# Mutating a minibinder against a bacterial polyketide cyclase/dehydrase

Our target is a bacterial polyketide cyclase/dehydrase.

Target sequence: MHHIESMIRIYAPCEKVWQVLTDFESYPNWNPFIKSISGELKLGRKLQVKILPPNEKEMSFSPTIIRTLAGREIRWSGKFLIKGLFDGEHYFELEQIDEHTTLFVQGEYFSGLLVGLMSGILEKTKMGFQHMNRALKKTCES

Starting binder sequence: NAEELRERIRLLKQALAFVERAVAELEAVPKPDRSQAHIYALQDAKNLRGLIRIMLRMVKEALARQ

Computed backbone of the complex, before any changes:
Amino acid sequence: MHHIESMIRIYAPCEKVWQVLTDFESYPNWNPFIKSISGELKLGRKLQVKILPPNEKEMSFSPTIIRTLAGREIRWSGKFLIKGLFDGEHYFELEQIDEHTTLFVQGEYFSGLLVGLMSGILEKTKMGFQHMNRALKKTCES
Amino acid sequence: NAEELRERIRLLKQALAFVERAVAELEAVPKPDRSQAHIYALQDAKNLRGLIRIMLRMVKEALARQ
């Protein structure tokens, strides 16, 4: 099991951050890492997600939502080919620090037979999270 | 070190060969006959193939700098 996580303090109410995070249609306008995302934000549904890892070509994924808690959390999981080979669980979490400040946490758990060989991918992914975190902050605070 | 990087390359090539076979088998089904589950499986296999190729490039570049 490998884990990457990043966080950023956003000077905006939790409700504002959640609204930006869940406005999937606007992602192409602000998000340098998740270039597009679509689908119903509902437990058990598949999303269509397109990412641009730093210095790489775009990749498209269809992960399944495994948890959604309005104003607090979105979590999805996916496998690459077969379960246990190279699996990912991605999450967004919001923590209200005060009325005008939100802690945004973005992370991923990686597991499976290949994960030990793929450490450079984890590092690139964390860089992508950090790029997204800064863009989300800028968008929410503007 | 170089020995560790060469071993990673060897293992990544084995993984790539496995995934490339999976992609080929999935692509052998004609497009009109592909179910939604088949389309997702092919997408997943191609994504893994792409990630392995990226990782293999990175490890080869690191070895060249040894």

Every structure and every change in binding we discuss is computed, and none has been measured in the lab.

## Trial 1: L48N

We begin on the binder's second helix, where L48 nestles against the target's F80, L85, F86 and L114. Suppose we make it asparagine.

The prediction is that L48N makes the binder bind much worse. The model cannot place the mutant reliably, so we have no new contacts to inspect. Presumably a polar amide gives up its water and gets little back from this oily patch. The starting sequence remains our working design, the one we mutate and compare against.

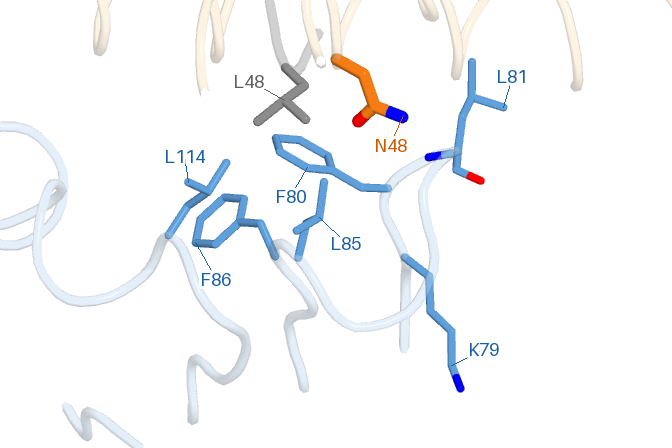
Binder mutation L48N among target residues F80, L85, F86 and L114, with the old side chain in gray, the new one in orange and the target in blue. These views use one predicted model apiece and draw its polar contacts as dashes; the text counts only contacts that most of the models share.

## Trial 2: L51Y

One turn along, the binder's L51 sits among the target's M59, F80, F86 and I121. Here we try tyrosine.

Our model estimates that L51Y sharply diminishes binding, and it finds no convincing arrangement for the pair. The ring may be too bulky, and its hydroxyl may lack a partner. We keep leucine.

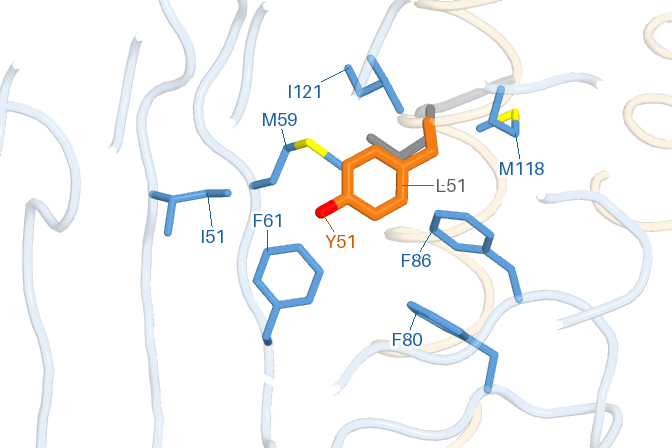
L51Y with target residues M59, F80, F86 and I121.

## Trial 3: L12G

Now to the first helix, where L12 leans on the target's L117. Glycine removes that side chain altogether.

In the working design, L12G seems unfavorable to predicted binding. Position 12 loses its hold on the target, and binder M55 leaves target G120, although binder L48 picks up target L81. The likely costs are lost hydrophobic contact and a floppier helix, so L12 stays.

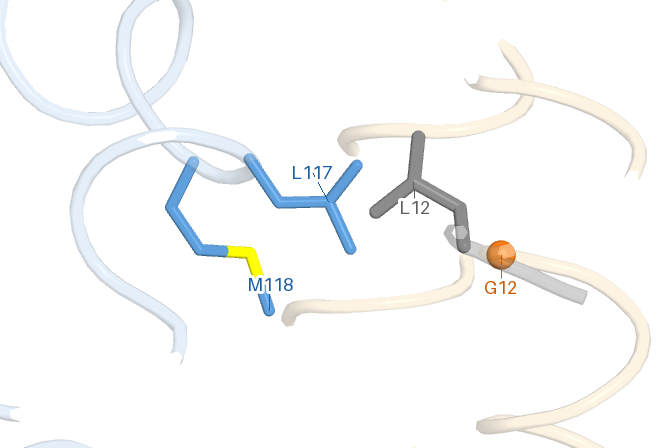
L12G beside target residues L117 and M118.

## Trial 4: L48V

Back to L48 and its patch of target F80, L85, F86 and L114. Valine is also hydrophobic, but shorter.

Note that L48V is expected to weaken the complex greatly, leaving its geometry uncertain. So being nonpolar appears insufficient. Valine probably lacks the reach, and its branching next to the backbone suits a helix less well. We discard it.

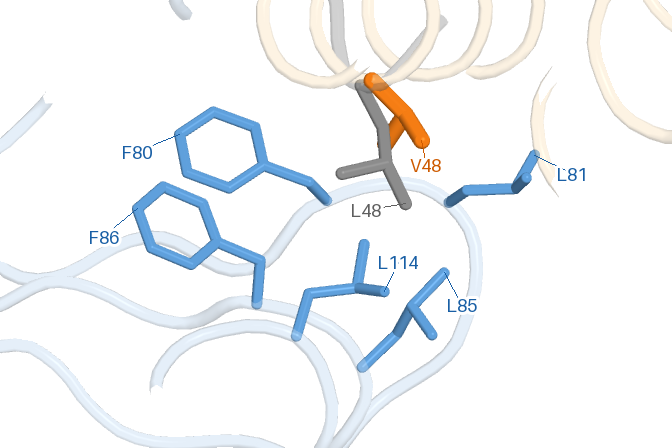
L48V with target residues F80, L85, F86 and L114.

## Trial 5: F18H/L48Y/M58S

Here are three mutations at once. On the first helix, F18 touches target L81. On the second, L48 occupies its hydrophobic patch, and M58 rests on target G120 and K124.

Together they are predicted to make the binder bind much worse, with no dependable docking. Each adds polarity at a packing position. Given the other results at 48, I suspect L48Y, but we cannot separate the three, and we keep none.

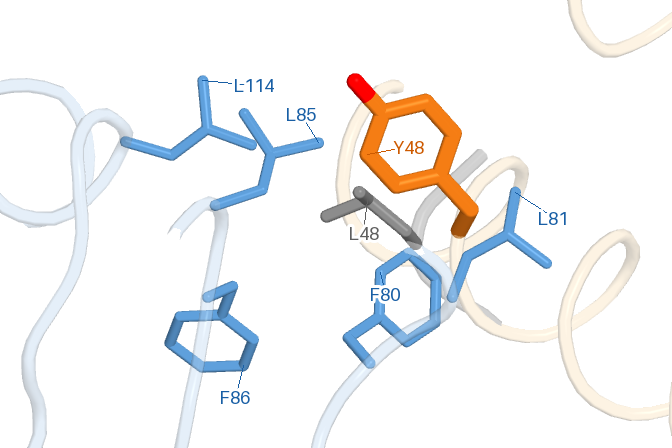
L48Y with target residues F80, L85, F86 and L114.

## Trial 6: R8Y

R8, early in the first helix, hydrogen-bonds to the target's S119 and the backbone of its L117. We swap in tyrosine.

Our model estimates a steep drop in binding for R8Y and cannot settle on a complex. Perhaps the rigid ring fits poorly here, but we have no contacts to test that idea against. Arginine stays.

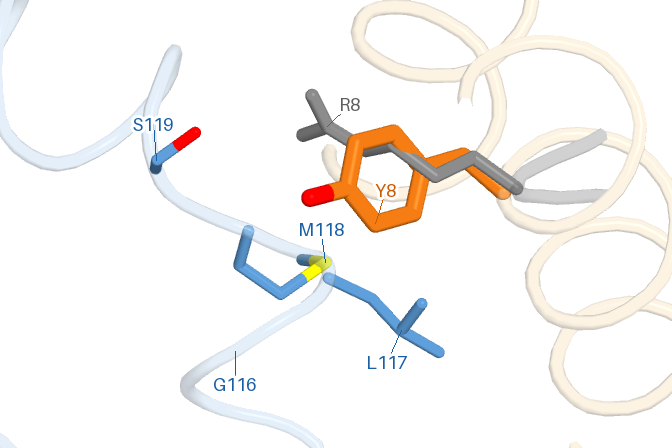
R8Y, overlaid on the working design's pose, near target residues G116, L117 and S119.

## Trial 7: Y40F/Q43H/L51F

All three of these lie on the second helix. Y40 packs against target K46 and S62. Q43 touches target S60 and F61, and hydrogen-bonds to S62 and the S60 backbone. L51 sits in its hydrophobic pocket.

The combination looks strongly unfavorable to predicted binding, and no trustworthy structure emerges. Another ring at 51 echoes L51Y, though altered hydrogen bonding at 43 or the missing hydroxyl at 40 could also matter. We set all three aside.

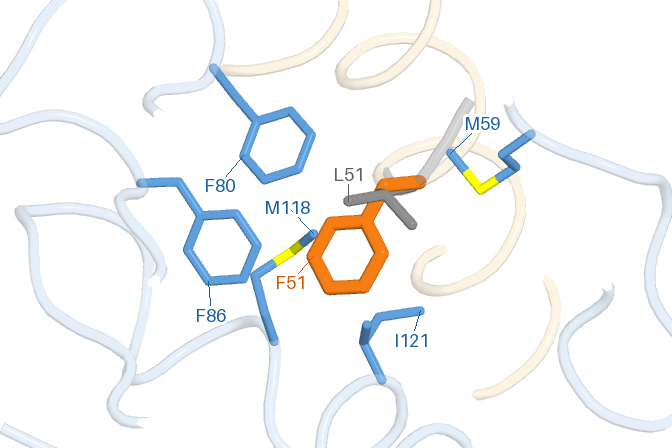
L51F, overlaid on the working design's pose, with target residues M59, F80, F86 and I121.

## Trial 8: G50E

G50 lies within the second helix and makes no consistent contact with the target. What happens with glutamate there?

G50E is expected to strengthen the complex. The contacts do not explain this, since all we see is E50 approaching the target's E56, another negative charge. One possibility is that replacing glycine steadies the helix that carries L48 and L51. G50E joins the working design.

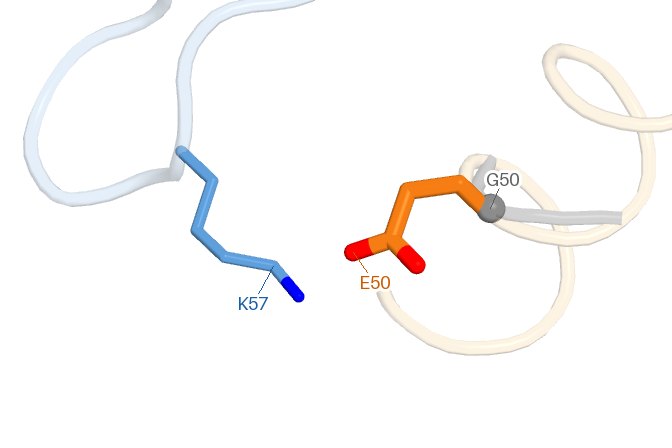
G50E near target residue K57.

## Trial 9: R8L

In this updated design, R8 only grazes the target's G116, L117 and S119. We try leucine.

By our prediction, R8L makes the binder bind much worse, and its placement becomes unclear. Losing such light contacts hardly accounts for so large an effect, so the cause remains open. We keep R8.

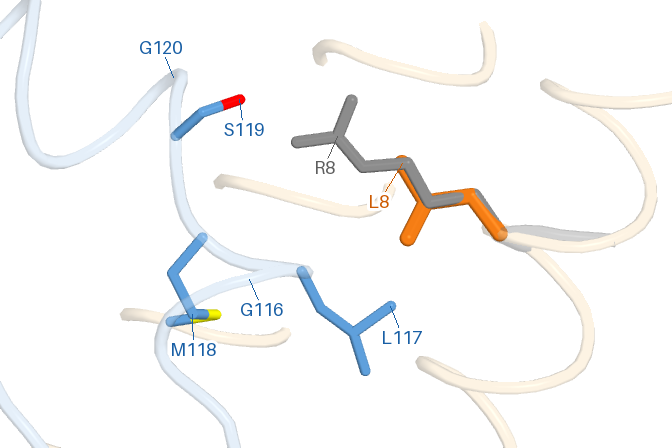
R8L, overlaid on the working design's pose, near target residues G116, L117 and S119.

## Trial 10: D44E/M55E/V59T

Again we are on the second helix. D44 rests on target F80, M55 lies against target M118, G120 and I121, and V59 has no regular partner on the target.

Our model estimates that D44E/M55E/V59T greatly boosts binding, and all three enter the working design.

Look at what the glutamates do. E44 keeps F80 while adding a salt bridge to target K79 and a hydrogen bond to the target's L81 backbone. E55 retains methionine's packing, adds target L117, and hydrogen-bonds to the backbone of target G120 and I121. Backbone amides in a helical stretch can be good partners for a carboxylate, so E55 plausibly supplies both packing and a polar anchor. T59 stays out of contact.

Elsewhere, binder A45 meets target L81 as binder F18 and A22 leave it. Binder R8 gains a hydrogen bond to the target's G116 backbone, and binder Q43 loses one to target S62. This trial alone cannot tell us which mutation deserves the credit.

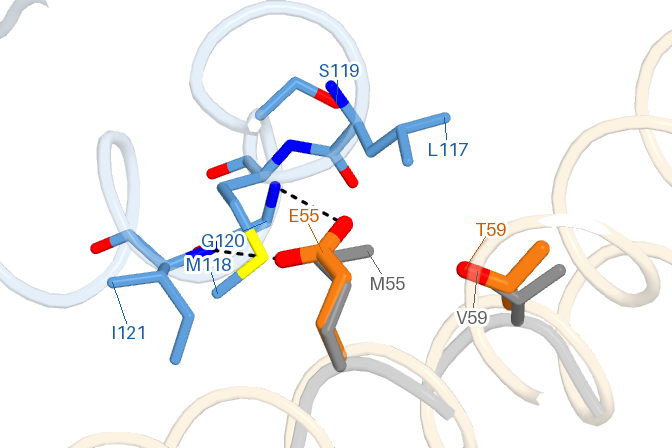
M55E and V59T, with target residues L117, M118, G120 and I121.

## Trial 11: E44R

E44 now pairs with target K79, packs on F80 and bonds to the L81 backbone. Arginine reverses its charge.

E44R appears unfavorable to computed binding. R44 packs against K79 and F80, but the salt bridge and hydrogen bond are gone, and the binder's contacts around target L81 shuffle. Repulsion from K79 is the likely problem. We keep glutamate.

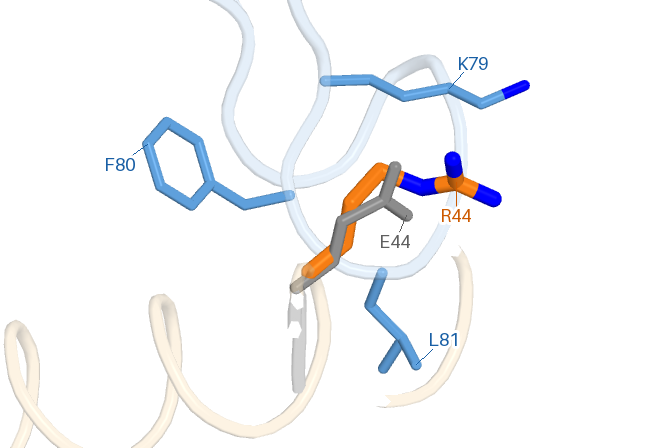
E44R with target residues K79, F80 and L81.

## Trial 12: L51V

We return to L51, among target M59, F80, F86 and I121, this time with a smaller side chain.

L51V is expected to weaken the complex. Valine keeps all those neighbors and even adds target M118, so the contacts alone do not explain the loss. It may fill the space less snugly or support the helix less well. Leucine stays.

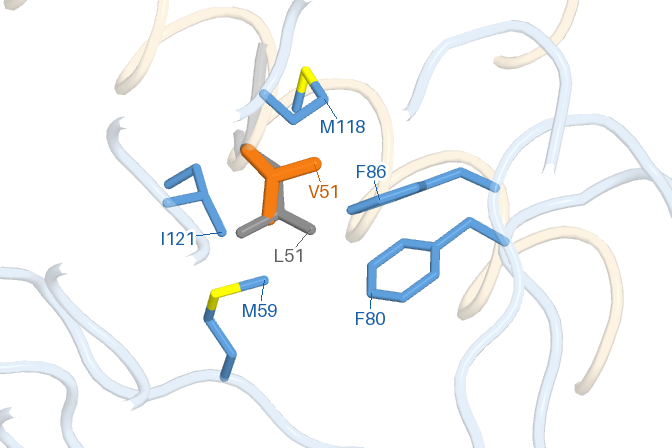
L51V with target residues M59, F80, F86, M118 and I121.

## Trial 13: F18I

On the first helix, F18 currently touches the target's I82. We replace the ring with isoleucine.

With F18I, the binder is predicted to bind about as well as before. I18 makes no lasting contact with the target, which suggests that the ring's contact contributes little. With nothing gained, we keep F18.

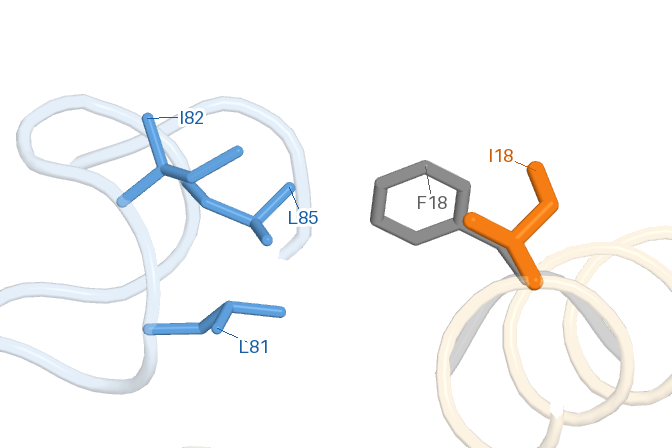
F18I near target residues L81, I82 and L85.

## Trial 14: L51Q

Now we give L51's pocket, lined by target M59, F80, F86 and I121, a glutamine, similar in size but polar.

Our model estimates that L51Q severely diminishes binding, and it offers no reliable complex. Burying an amide here is probably costly. Taken with tyrosine and valine, this suggests that both shape and hydrophobicity matter, and L51 remains.

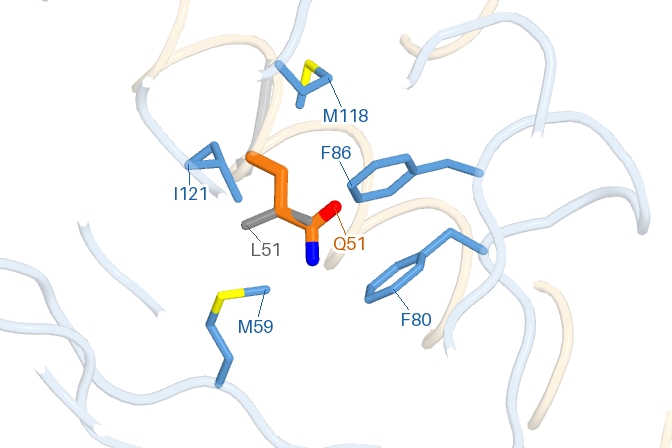
L51Q, overlaid on the working design's pose, with target residues M59, F80, F86 and I121.

## Trial 15: R8V

At this point, R8 packs on target L117 and hydrogen-bonds to S119 and the backbone of G116 and L117. We try valine.

R8V seems inconsequential for predicted binding. V8 keeps only the L117 packing, so those hydrogen bonds look dispensable here. Why, then, did tyrosine and leucine fare so poorly? Valine is smaller, but the other two were also tried in earlier designs, which may have tolerated less. We cannot tell these explanations apart, and we keep R8.

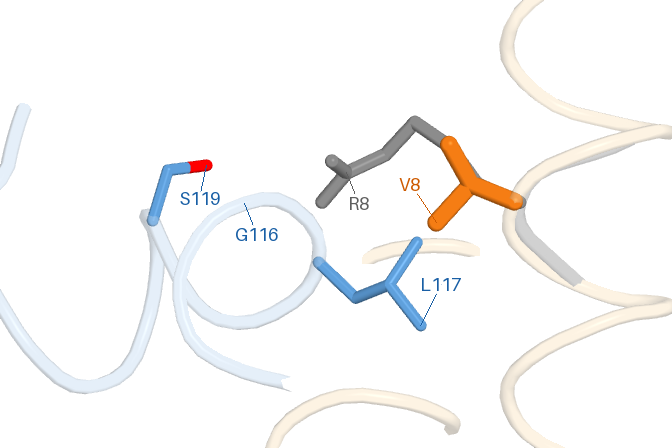
R8V with target residues G116, L117 and S119.

## Trial 16: L11F/E50V/E55D

L11, on the first helix, touches target L117. On the second, E50 sits near target E56, while E55 packs along target L117, M118, G120 and I121 and bonds to the backbone of the last two.

L11F/E50V/E55D is expected to weaken the complex substantially. F11 loses contact, and V50 packs on target M59. D55 packs only on M118, and its backbone partners shift to S119 and G120. Binder R8 also loses several interactions, despite some added packing along the second helix. Aspartate's shorter reach may contribute, but any of the three could be responsible. None carries forward.

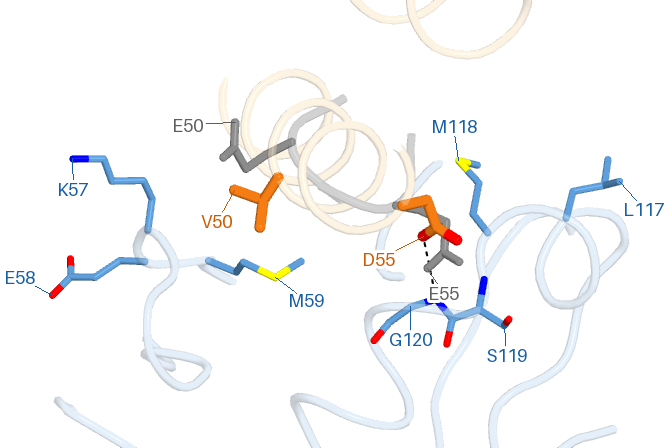
E55D and E50V, with target residues M59, M118, S119 and G120.

## Trial 17: E44D

Let us restore the original aspartate at 44, where glutamate engages target K79, F80 and the L81 backbone.

The prediction is that E44D leaves the binder binding much as before. D44 touches only F80, while binder F18 and A22 return to target L81 in place of A45. So the salt bridge appears optional, and trial 10's predicted gain probably owes more to M55E or V59T. We stay with E44.

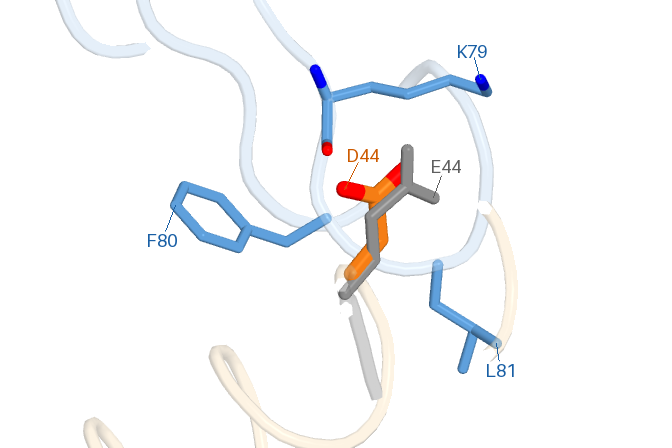
E44D with target residues K79, F80 and L81.

## Trial 18: E44K

We take the same E44, with its links to target K79, F80 and L81, and try lysine.

Our model estimates that E44K greatly diminishes binding. K44 keeps only the F80 contact. Aspartate did the same at no apparent cost, so the likelier culprit is positive charge in the neighborhood of target K79, as with arginine. We reject it.

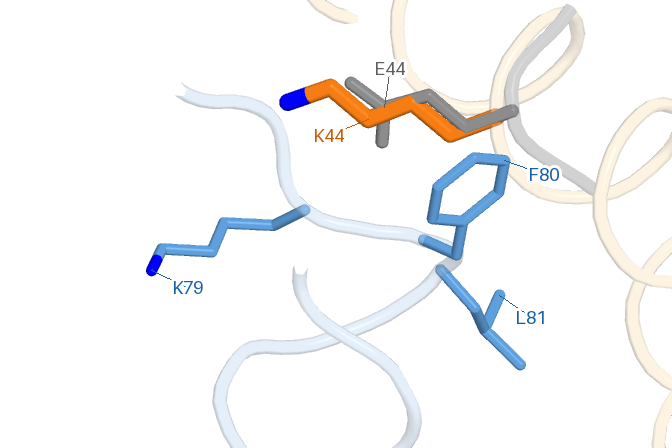
E44K with target residues K79, F80 and L81.

## Trial 19: E55N

E55 lies along target L117, M118, G120 and I121, bonding to the backbone of G120 and I121. Asparagine is shorter and uncharged.

E55N looks unfavorable to predicted binding. N55 preserves those hydrogen bonds but no longer packs on L117 or G120, and binder R8 loses its bonds to the target backbone. Glutamate's length, its charge or both seem to matter, so we keep it.

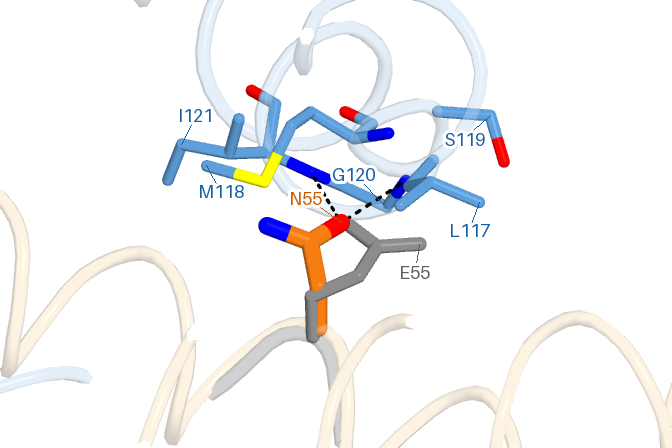
E55N with target residues L117, M118, G120 and I121.

## What this target wants from a binder

The best design is the one from trial 10, carrying D44E/G50E/M55E/V59T. It is predicted to bind far better than the starting design, with a confidently modelled interface.

Its sequence: NAEELRERIRLLKQALAFVERAVAELEAVPKPDRSQAHIYALQEAKNLRELIRIELRMTKEALARQ

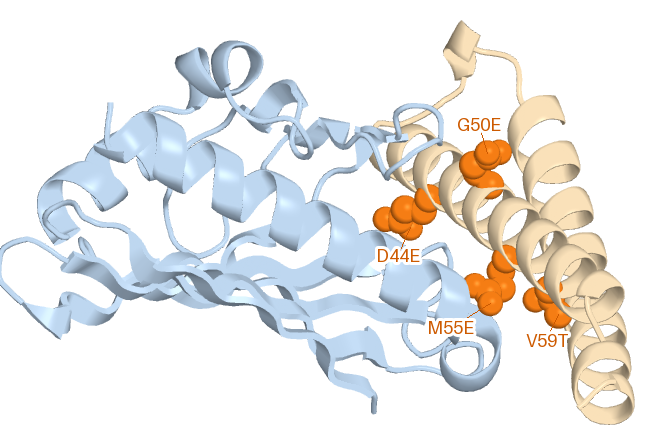
The whole final complex, with the target in pale blue, the binder in pale orange and the side chains that differ from the start as orange spheres.

So what do the predictions favor? Above all, they favor leucines at binder positions 48 and 51, set against the target's hydrophobic surface around F80 and F86. Every replacement tried there, whether smaller, polar or aromatic, is predicted to bind worse.

Around that core, they favor glutamate at 55, where it can pack and reach the backbone of target G120 and I121. At 44, either acidic residue serves, while lysine and arginine are best avoided near target K79. Position 50 prefers glutamate to glycine, possibly for the helix's sake.

On the first helix, they favor keeping leucine at 12 against target L117. Position 18 tolerates isoleucine, and position 8 accepts arginine or valine in the improved design, though the earlier results argue for caution with leucine and tyrosine there.